Designing a nanobody against a bacterial acetyltransferase

The target was a bacterial acetyltransferase, or possibly one domain of it. Its site combined helices carrying several glutamates with neighbouring loops and strands.

Target sequence: MKKFIQNYLNRISYSQETSPNVDTLKKLQEHHLFHVPFENLDIHNHKKLSLNKENLYTKIVEQRRGGFCYELNGLFFLLLKELGFNAKMISACVYNNTKKEYGPEFDHLAIIVNLPQGEYLVDVGFGDFTLHPLKLTLEEKVNDPFGDFIFEETHQGSFTLYKIEGTTKTPQYSFTKTARQLEEFEGMCHYHQTSPDSHFTQKRLISIPVKNGRITISGDVLIKTENGIVSKSTLENEEAFQDVLMQYFK

Starting nanobody, 123 residues: EVQLVESGGGLVQPGGSLRLSCAASGFTVSNFIMGWFRQAPGQEREFVALISWDSDSTDYSDSARGRFTISRDNAKNTVYLQMNSLKPEDTGVYFCAAWEIYREDRRKLKLYWGQGTQVTVSS

Predicted structure:
């Protein structure tokens, strides 16, 4: 087993079989999500992000950090390829609920995996989203431990993923199945690091699922969901922020 | 119609310099993130450098940092890559790229590529 694979699997505490099948894919995504947080902290610490594969490995695996979508899905894609999955990266346009409009191409990076059972959308980089791969079956509800989802083909070859809550259907992002290379995301990655118009430059964000909930810091607010109970508290200073990082995100 | 035309490639000895140009038409370079990529024979295209539309923000690959400089001239609608201390491993086809950030229908926004210009570093 290559050292890259071994160290990544150790990073996410995965010690089971690695055969490229649906059960392995489901467990890998689940283990990744519970061990690797979504975060934009480097942006707010004035550290430039790099989509260089070696730098991603160093940050996420060796330094045990998280990242945002390009970093997380970019590196997870490399793991899946090294394990023999038939995977490709895709570009997605993220829906902004506030503006009621979609962002541009390359706004988000996600993964499609082809298996004998069909195509699966794999995403470890969208934040509070799915736990498991979503089977891409049009106009059928897909049940996931973190919610219910549905895919629609909105134009020929263009798909939109929705989250379903009761009778409400909320767009998450739209995409095509065109295979993309990681370097194609360099421009939008730079935009999200530097533009005052990007939500990633507005406040610090770090989030990870936990057993029976989720822990999030959004700006100076700590949000904990445990057994369906939501609590919020204000972090008074940088020392409090660092204490919470050490307690929940290490 | 968006068009990117690279020029300035050529043969140069190790340690030499070249300046690549990317002339843009169909848009104003100050409204785009502009970048340079390169591709050696038998290899995938790799990132080299980019510059944001506000001109104050640049980024470089590890191999380019310290040797290459990306810049733009808004009057000429042109982006440049100044390459110094060239090495044989810098040999390849260099492509100009553009990410359009501002458009009314953002879902139609595309990554645009030029045709490429050859750079050969050889003694």
């Amino acid at each position: 087993m290559k050292k890259f694979i071994q160290n990544y699997l150790n990073r996410i505490s995965y010690s089971q079989e690695t055969s490229p099948n649906v059960d392995t894919l489901k467990k890998l995504q689940e283990h990744h999500l519970f061990h690797v947080p979504f975060e934009n902290l480097d942006i707010h610490n004035h550290k430039k992000l790099s989509l260089n594969k070696e730098n991603l490995y160093t940050k996420i695996v060796e330094q045990r950090r998280g990242g945002f979508c390009y970093e997380l899905n970019g590196l997870f894609f490399l793991l899946l390829k090294e394990l023999g999955f038939n995977a490709k990266m895709i570009s997605a346009c993220v829906y902004n609920n506030t503006k009621k409009e979609y962002g541009p191409e390359f706004d988000h990076l996600a993964i499609i995996v082809n298996l004998p059972q069909g195509e699966y959308l794999v995403d470890v980089g969208f934040g509070d989203f799915t736990l498991h791969p979503l089977k891409l079956t049009l106009e059928e509800k897909v049940n996931d431990p973190f919610g219910d989802f549905i895919f629609e083909e909105t134009h020929q070859g263009s798909f939109t993923l929705y989250k379903i809550e009761g009778t409400t259907k909320t767009p998450q992002y739209s995409f095509t199945k065109t295979a993309r290379q990681l370097e194609e995301f360099e421009g939008m990655c730079h935009y999200h690091q530097t533009s005052p118009d990007s939500h990633f430059t507005q406040k610090r964000l770090i989030s990870i699922p936990v057993k029976n909930g989720r822990i999030t810091i959004s700006g100076d607010v700590l949000i904990k969901t445990e057994n369906g109970i939501v609590s919020k508290s204000t972090l008074e200073n940088e020392e409090a922020f660092q204490d919470v990082l050490m307690q929940y995100f290490k | 119609e968006v068009q990117l035309v690279e020029s300035g490639g050529g043969l140069v000895q190790p340690g030499g310099s070249l300046r690549l140009s990317c002339a843009a038409s169909g848009f104003t370079v100050s409204n785009f993130i502009m970048g340079w990529f390169r591709q050696a024979p038998g290899q995938e295209r790799e990132f080299v450098a980019l510059i944001s539309w506000d001109s104050d923000s640049t980024d470089y690959s590890d191999s380019a940092r310290g040797r290459f400089t990306i810049s733009r001239d808004n009057a000429k609608n042109t982006v440049y890559l100044q390459m110094n201390s060239l090495k044989p491993e810098d040999t390849g086809v260099y492509f100009c790229a553009a990410w359009e950030i501002y458009r009314e229908d953002r879902r139609k926004l595309k990554l645009y590529w030029g045709q490429g210009t050859q750079v050969t570093v050889s003694s």

Numbering runs sequentially along each chain, not by an antibody scheme. All structures and binding outcomes here were computed by a model, not measured.

The first candidate carried S52E, in the binder's CDR2, where the serine only grazed target H190. Relative to the starting design, the change made the predicted interaction far weaker. The model could no longer place the binder reliably. A long, acidic side chain probably suited this spot poorly.

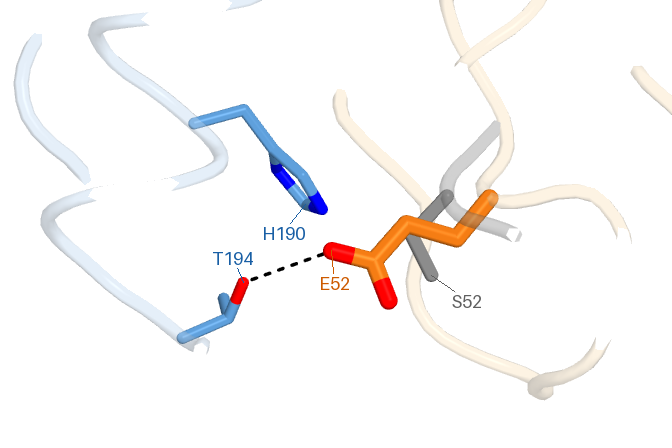
S52E near target H190 and T194, with the old side chain gray, the new one orange and target residues blue. Throughout, dashed lines are the polar contacts of just the one model drawn; the text counts only contacts that most of the models share.

The next change was R106I in CDR3, where the arginine lightly brushed target Y102 and E105. When it was introduced, predicted binding declined. The isoleucine lay against target Y102 and the binder shifted, suggesting that a hydrophobic contact did not replace arginine's reach or charge.

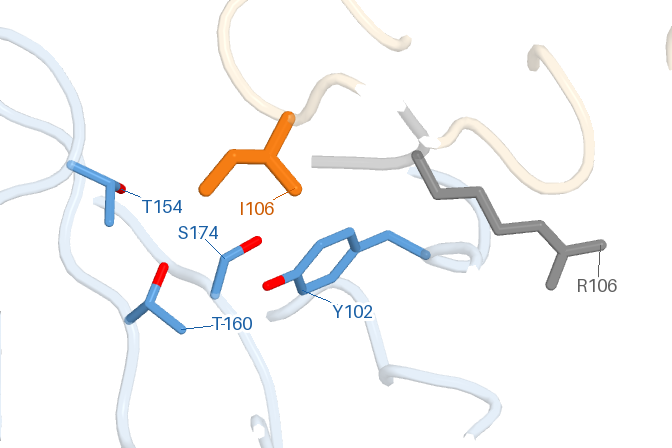
R106I with target Y102, T154, T160 and S174, the old binder overlaid on the new pose.

W99D and L109Y came together in CDR3. W99 had hydrogen-bonded to the backbone of target E184 and rested on E186 and G187, while L109 had skimmed target P104 and E105. With this pair, modelled binding got far worse. No dependable pose emerged. Putting a carboxylate beside glutamates was a plausible cause, though neither change was tested alone.

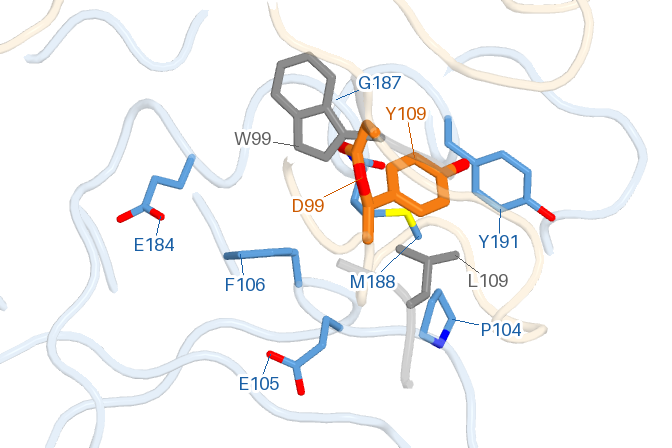
W99D and L109Y overlaid on the earlier pose, near target P104, E105, E184 and G187.

W99T and R106N replaced the same tryptophan and the arginine near target Y102. For this variant, predicted affinity fell sharply. Again there was no reliable pose, perhaps because threonine could not cover the helix as a ring did.

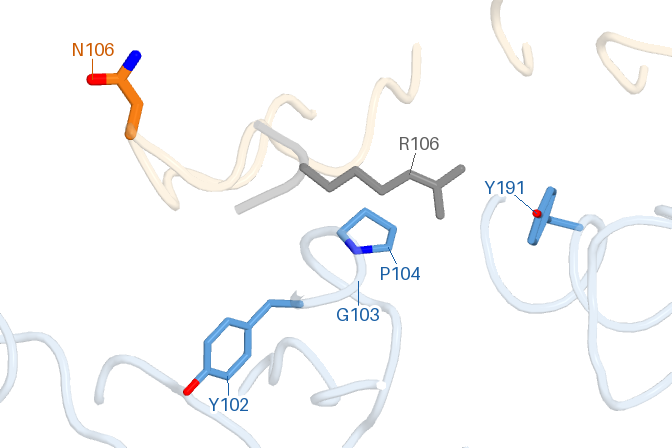
R106N overlaid on the earlier pose, near target Y102, G103, P104 and Y191.

Y102D and K110S altered two binder CDR3 residues that had no lasting target contact. Against the starting design, the pair was predicted to be stronger. Neither new residue made a steady contact, so the effect was probably indirect. Binder R45 and R106 gained salt bridges to target E183 and E101 respectively, while some packing on target Y191 and F106 was lost. This candidate became the working design.

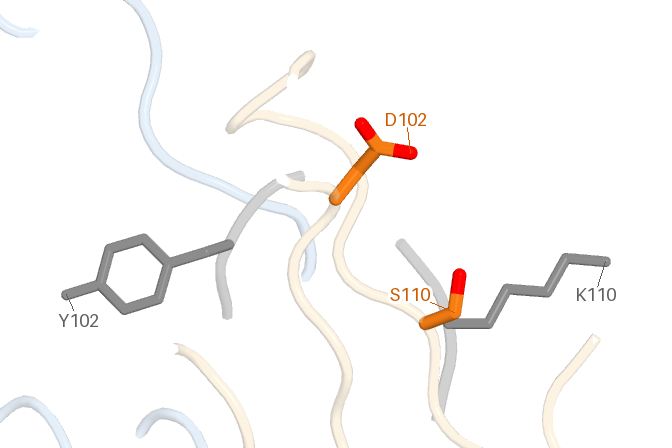
Y102D and K110S, the old binder overlaid on the new pose, with no target residue close enough to draw.

I101V shortened a CDR3 side chain that by then had no steady hold on the target. With valine swapped in, the binder ended up far weaker in the prediction. Valine made no steady contact either. Binder R45 lost its salt bridge to target E183, but the local contacts did not explain so large a drop.

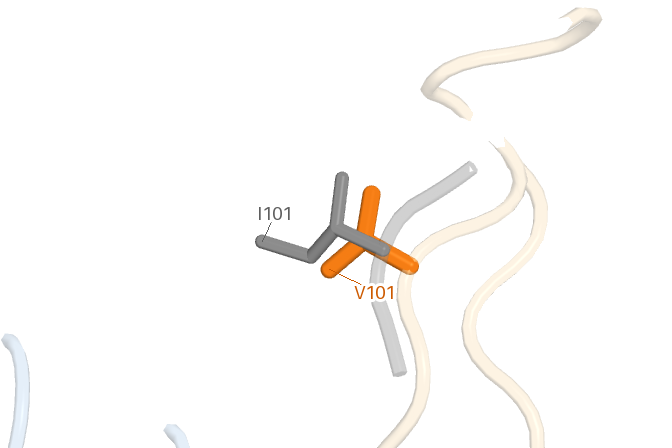
I101V, with no target residue close enough to draw.

W99Y and L109P followed. The tryptophan still held the target helix at E184, and the leucine now lay against target P104, E105, F106 and M188. Relative to the working design, the pair made the predicted interaction neither stronger nor weaker, and it was not kept. In a different pose, tyrosine covered target E184, E186 and G187, while proline just reached target R180. Another large aromatic ring could apparently stand in for tryptophan.

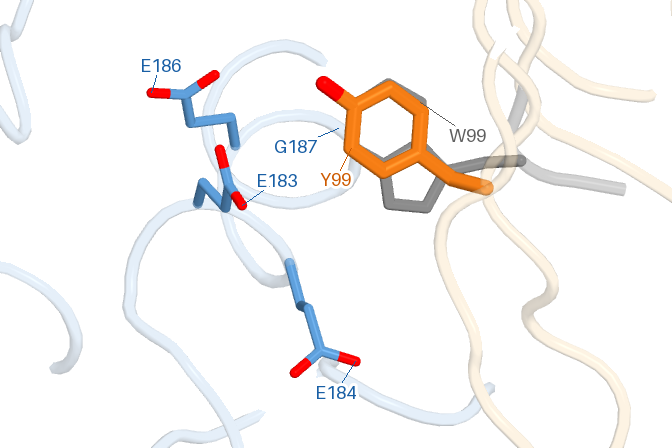
W99Y beside target E183, E184, E186 and G187.

R103K and L109F changed a CDR3 arginine without steady contacts and that same leucine. When they were introduced, predicted binding declined. Lysine stayed free, phenylalanine kept the leucine's partners, and binder L111 regained target F106. However, the salt bridges from binder R45 and R106 disappeared, as did a backbone hydrogen bond between binder R107 and target E105. Those polar losses may have outweighed the added packing.

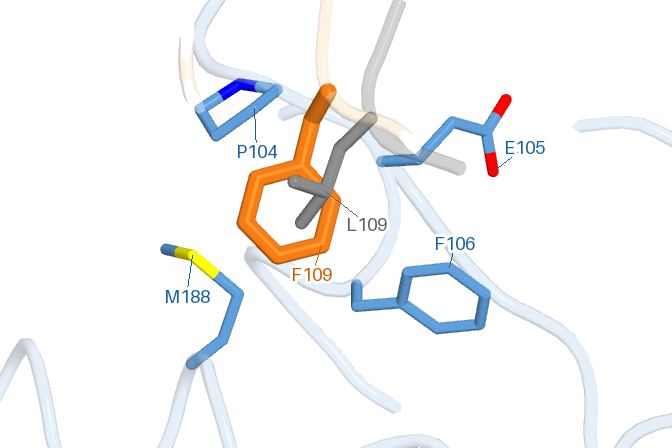
L109F among target P104, E105, F106 and M188.

L50Y and W99H replaced the CDR2 leucine resting on target E186 and H190, and the tryptophan on the same target helix. Here, modelled binding got far worse. The model found no trustworthy pose. Crowding by tyrosine or poorer coverage by the smaller histidine ring could have been responsible.

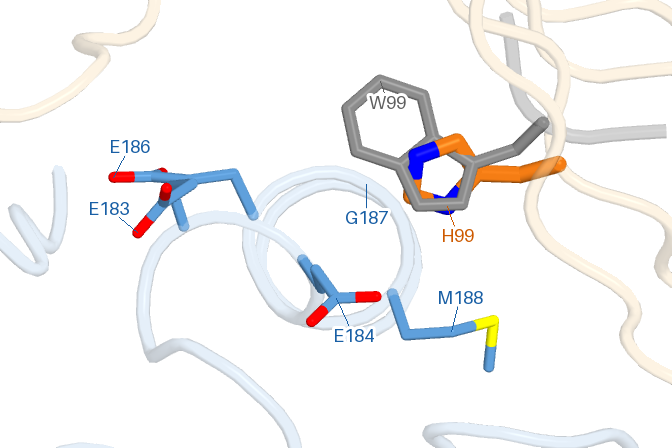
W99H beside target E183, E184, E186, G187 and M188.

D59T changed a CDR2 aspartate that leaned on target K48 and, in the starting design, had sat close to target E186. For this variant, predicted affinity rose. Threonine hydrogen-bonded to target H190 and packed against it and Q193, although binder S57 and T58 lost hydrogen bonds and R106 lost its salt bridge. The new bond and the removal of a negative charge near an acidic helix probably both helped. The change was carried forward.

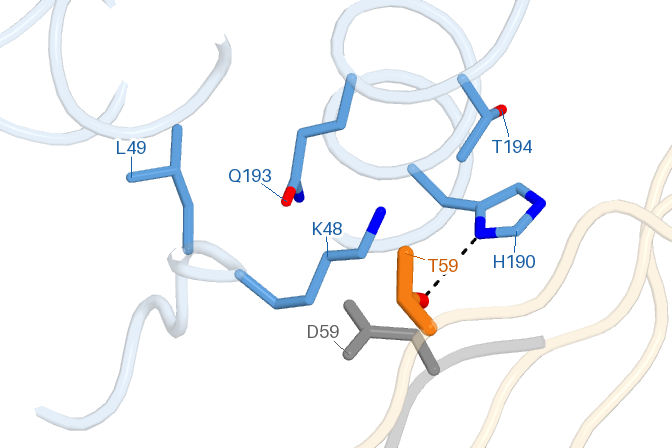
D59T among target K48, L49, H190, Q193 and T194.

I101V and L109P were then combined. The isoleucine had no steady contact, and the leucine touched target F106 and M188. Against the working design, the pair was computed to be stronger, and both were kept. The binder shifted, with valine meeting target Y191 and proline grazing E105. Binder S57 and T58 made backbone hydrogen bonds to target H190 and K48, and binder F47 reached target S50, while binder F32 and T59 lost some packing. Since I101V alone had fared badly, its value apparently depended on the proline, on D59T, or on both.

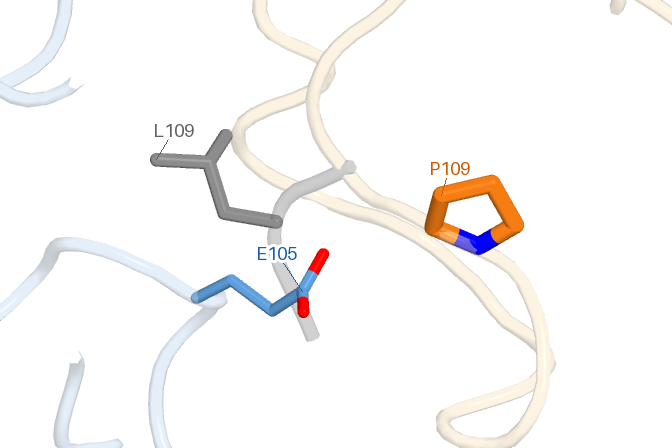
L109P near target E105, the old binder overlaid on the new pose.

S52E was tried on this new working design, in which the serine hydrogen-bonded to target H190. With glutamate swapped in, the binder was predicted to be far weaker. Glutamate bonded to target H190 and T194, but binder S57 traded its backbone bond to H190 for a side-chain one, and binder I33 and F37 lost packing on target H190 and E186. As before, the larger, charged residue seemed to disturb the fit.

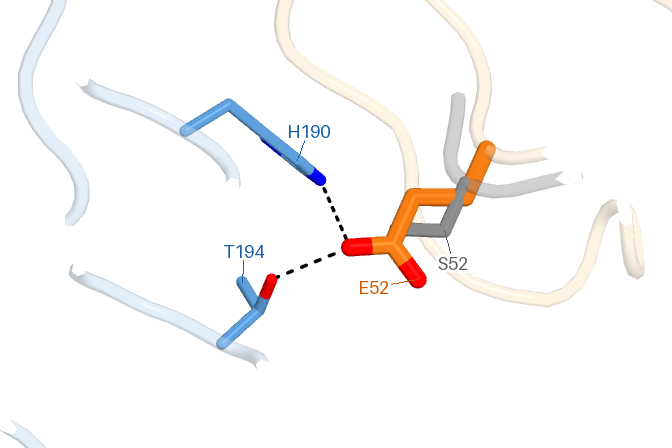
S52E beside target H190 and T194.

V101F and S110K replaced the valine on target Y191 and a serine that now held target E105 through packing and two hydrogen bonds. Relative to the working design, they made the predicted interaction far weaker. Phenylalanine touched target M188 and Y191, and lysine lay along target P104 and E105 without those bonds. Binder R103 also lost a salt bridge to E105, so a loosened grip on that glutamate was a likely cause.

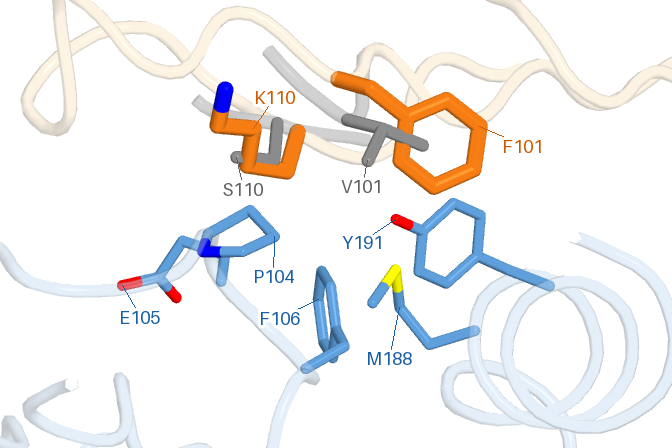
V101F and S110K with target P104, E105, F106, M188 and Y191.

S57G and S110R changed that serine along with one in CDR2, which rested on target T194 and bonded through its backbone to H190. When they were introduced, predicted binding declined steeply. Glycine kept the backbone bond but lost the packing, arginine found no steady partner, and binder R103 again lost its salt bridge. A positive charge was apparently no substitute for well-placed hydrogen bonds, though glycine may have shared the blame.

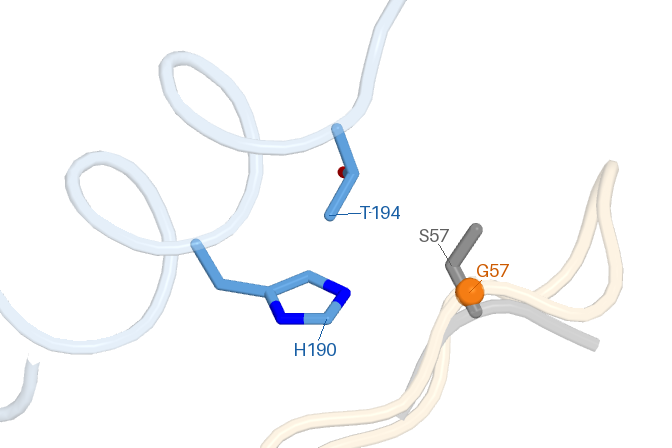
S57G beside target H190 and T194.

L50T and T58A altered the CDR2 leucine covering target E186, G187 and H190, and the threonine whose backbone bonded to target K48. For this variant, predicted affinity fell a long way. In a shifted pose, T50 touched only target H190 and A58 barely reached T194, while binder F47, S57 and R103 lost contacts. Reduced coverage of the helix may have unseated the binder.

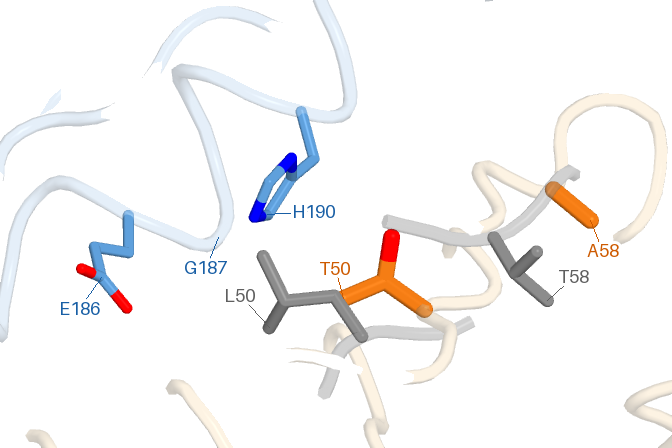
L50T and T58A with target E186, G187 and H190.

The best design overall carried D59T, I101V, Y102D, L109P and K110S. It was predicted to bind far better than the start, with a confidently modelled interface.

Final sequence: EVQLVESGGGLVQPGGSLRLSCAASGFTVSNFIMGWFRQAPGQEREFVALISWDSDSTTYSDSARGRFTISRDNAKNTVYLQMNSLKPEDTGVYFCAAWEVDREDRRKPSLYWGQGTQVTVSS

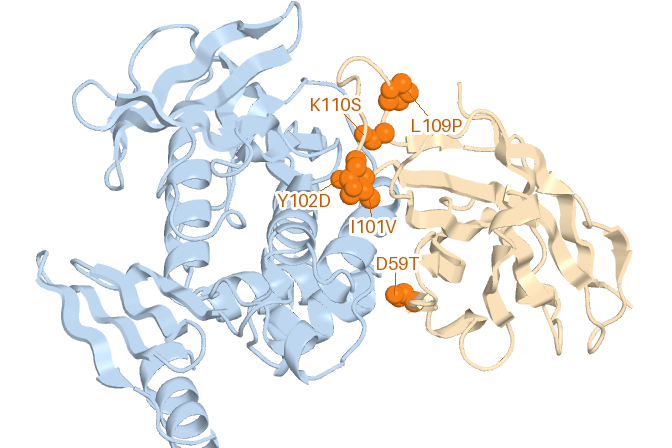
The final complex, with the target pale blue, the binder pale orange and the changed side chains as orange spheres.

The predictions favored a binder that covered the target helix around G187 with a large aromatic residue at position 99 and leucine at 50, supported by binder I33, F37 and F47. Around target H190, they favored small, neutral hydrogen-bonding residues: binder S52, S57 and T59. Target E105 was held by binder S110 and R103, with binder L111 on target F106 and binder R106 on target Y102. At the edge, framework E44 and D62 paired with target K53 and N55. Binder V101 and P109 were favored as a pair in a design already carrying T59.

The predictions argued against acidic side chains at binder positions 52 and 59, and against isoleucine at 106. On the less certain evidence of paired changes, they also disfavored smaller residues at 99, tyrosine or threonine at 50, and long basic side chains at 110.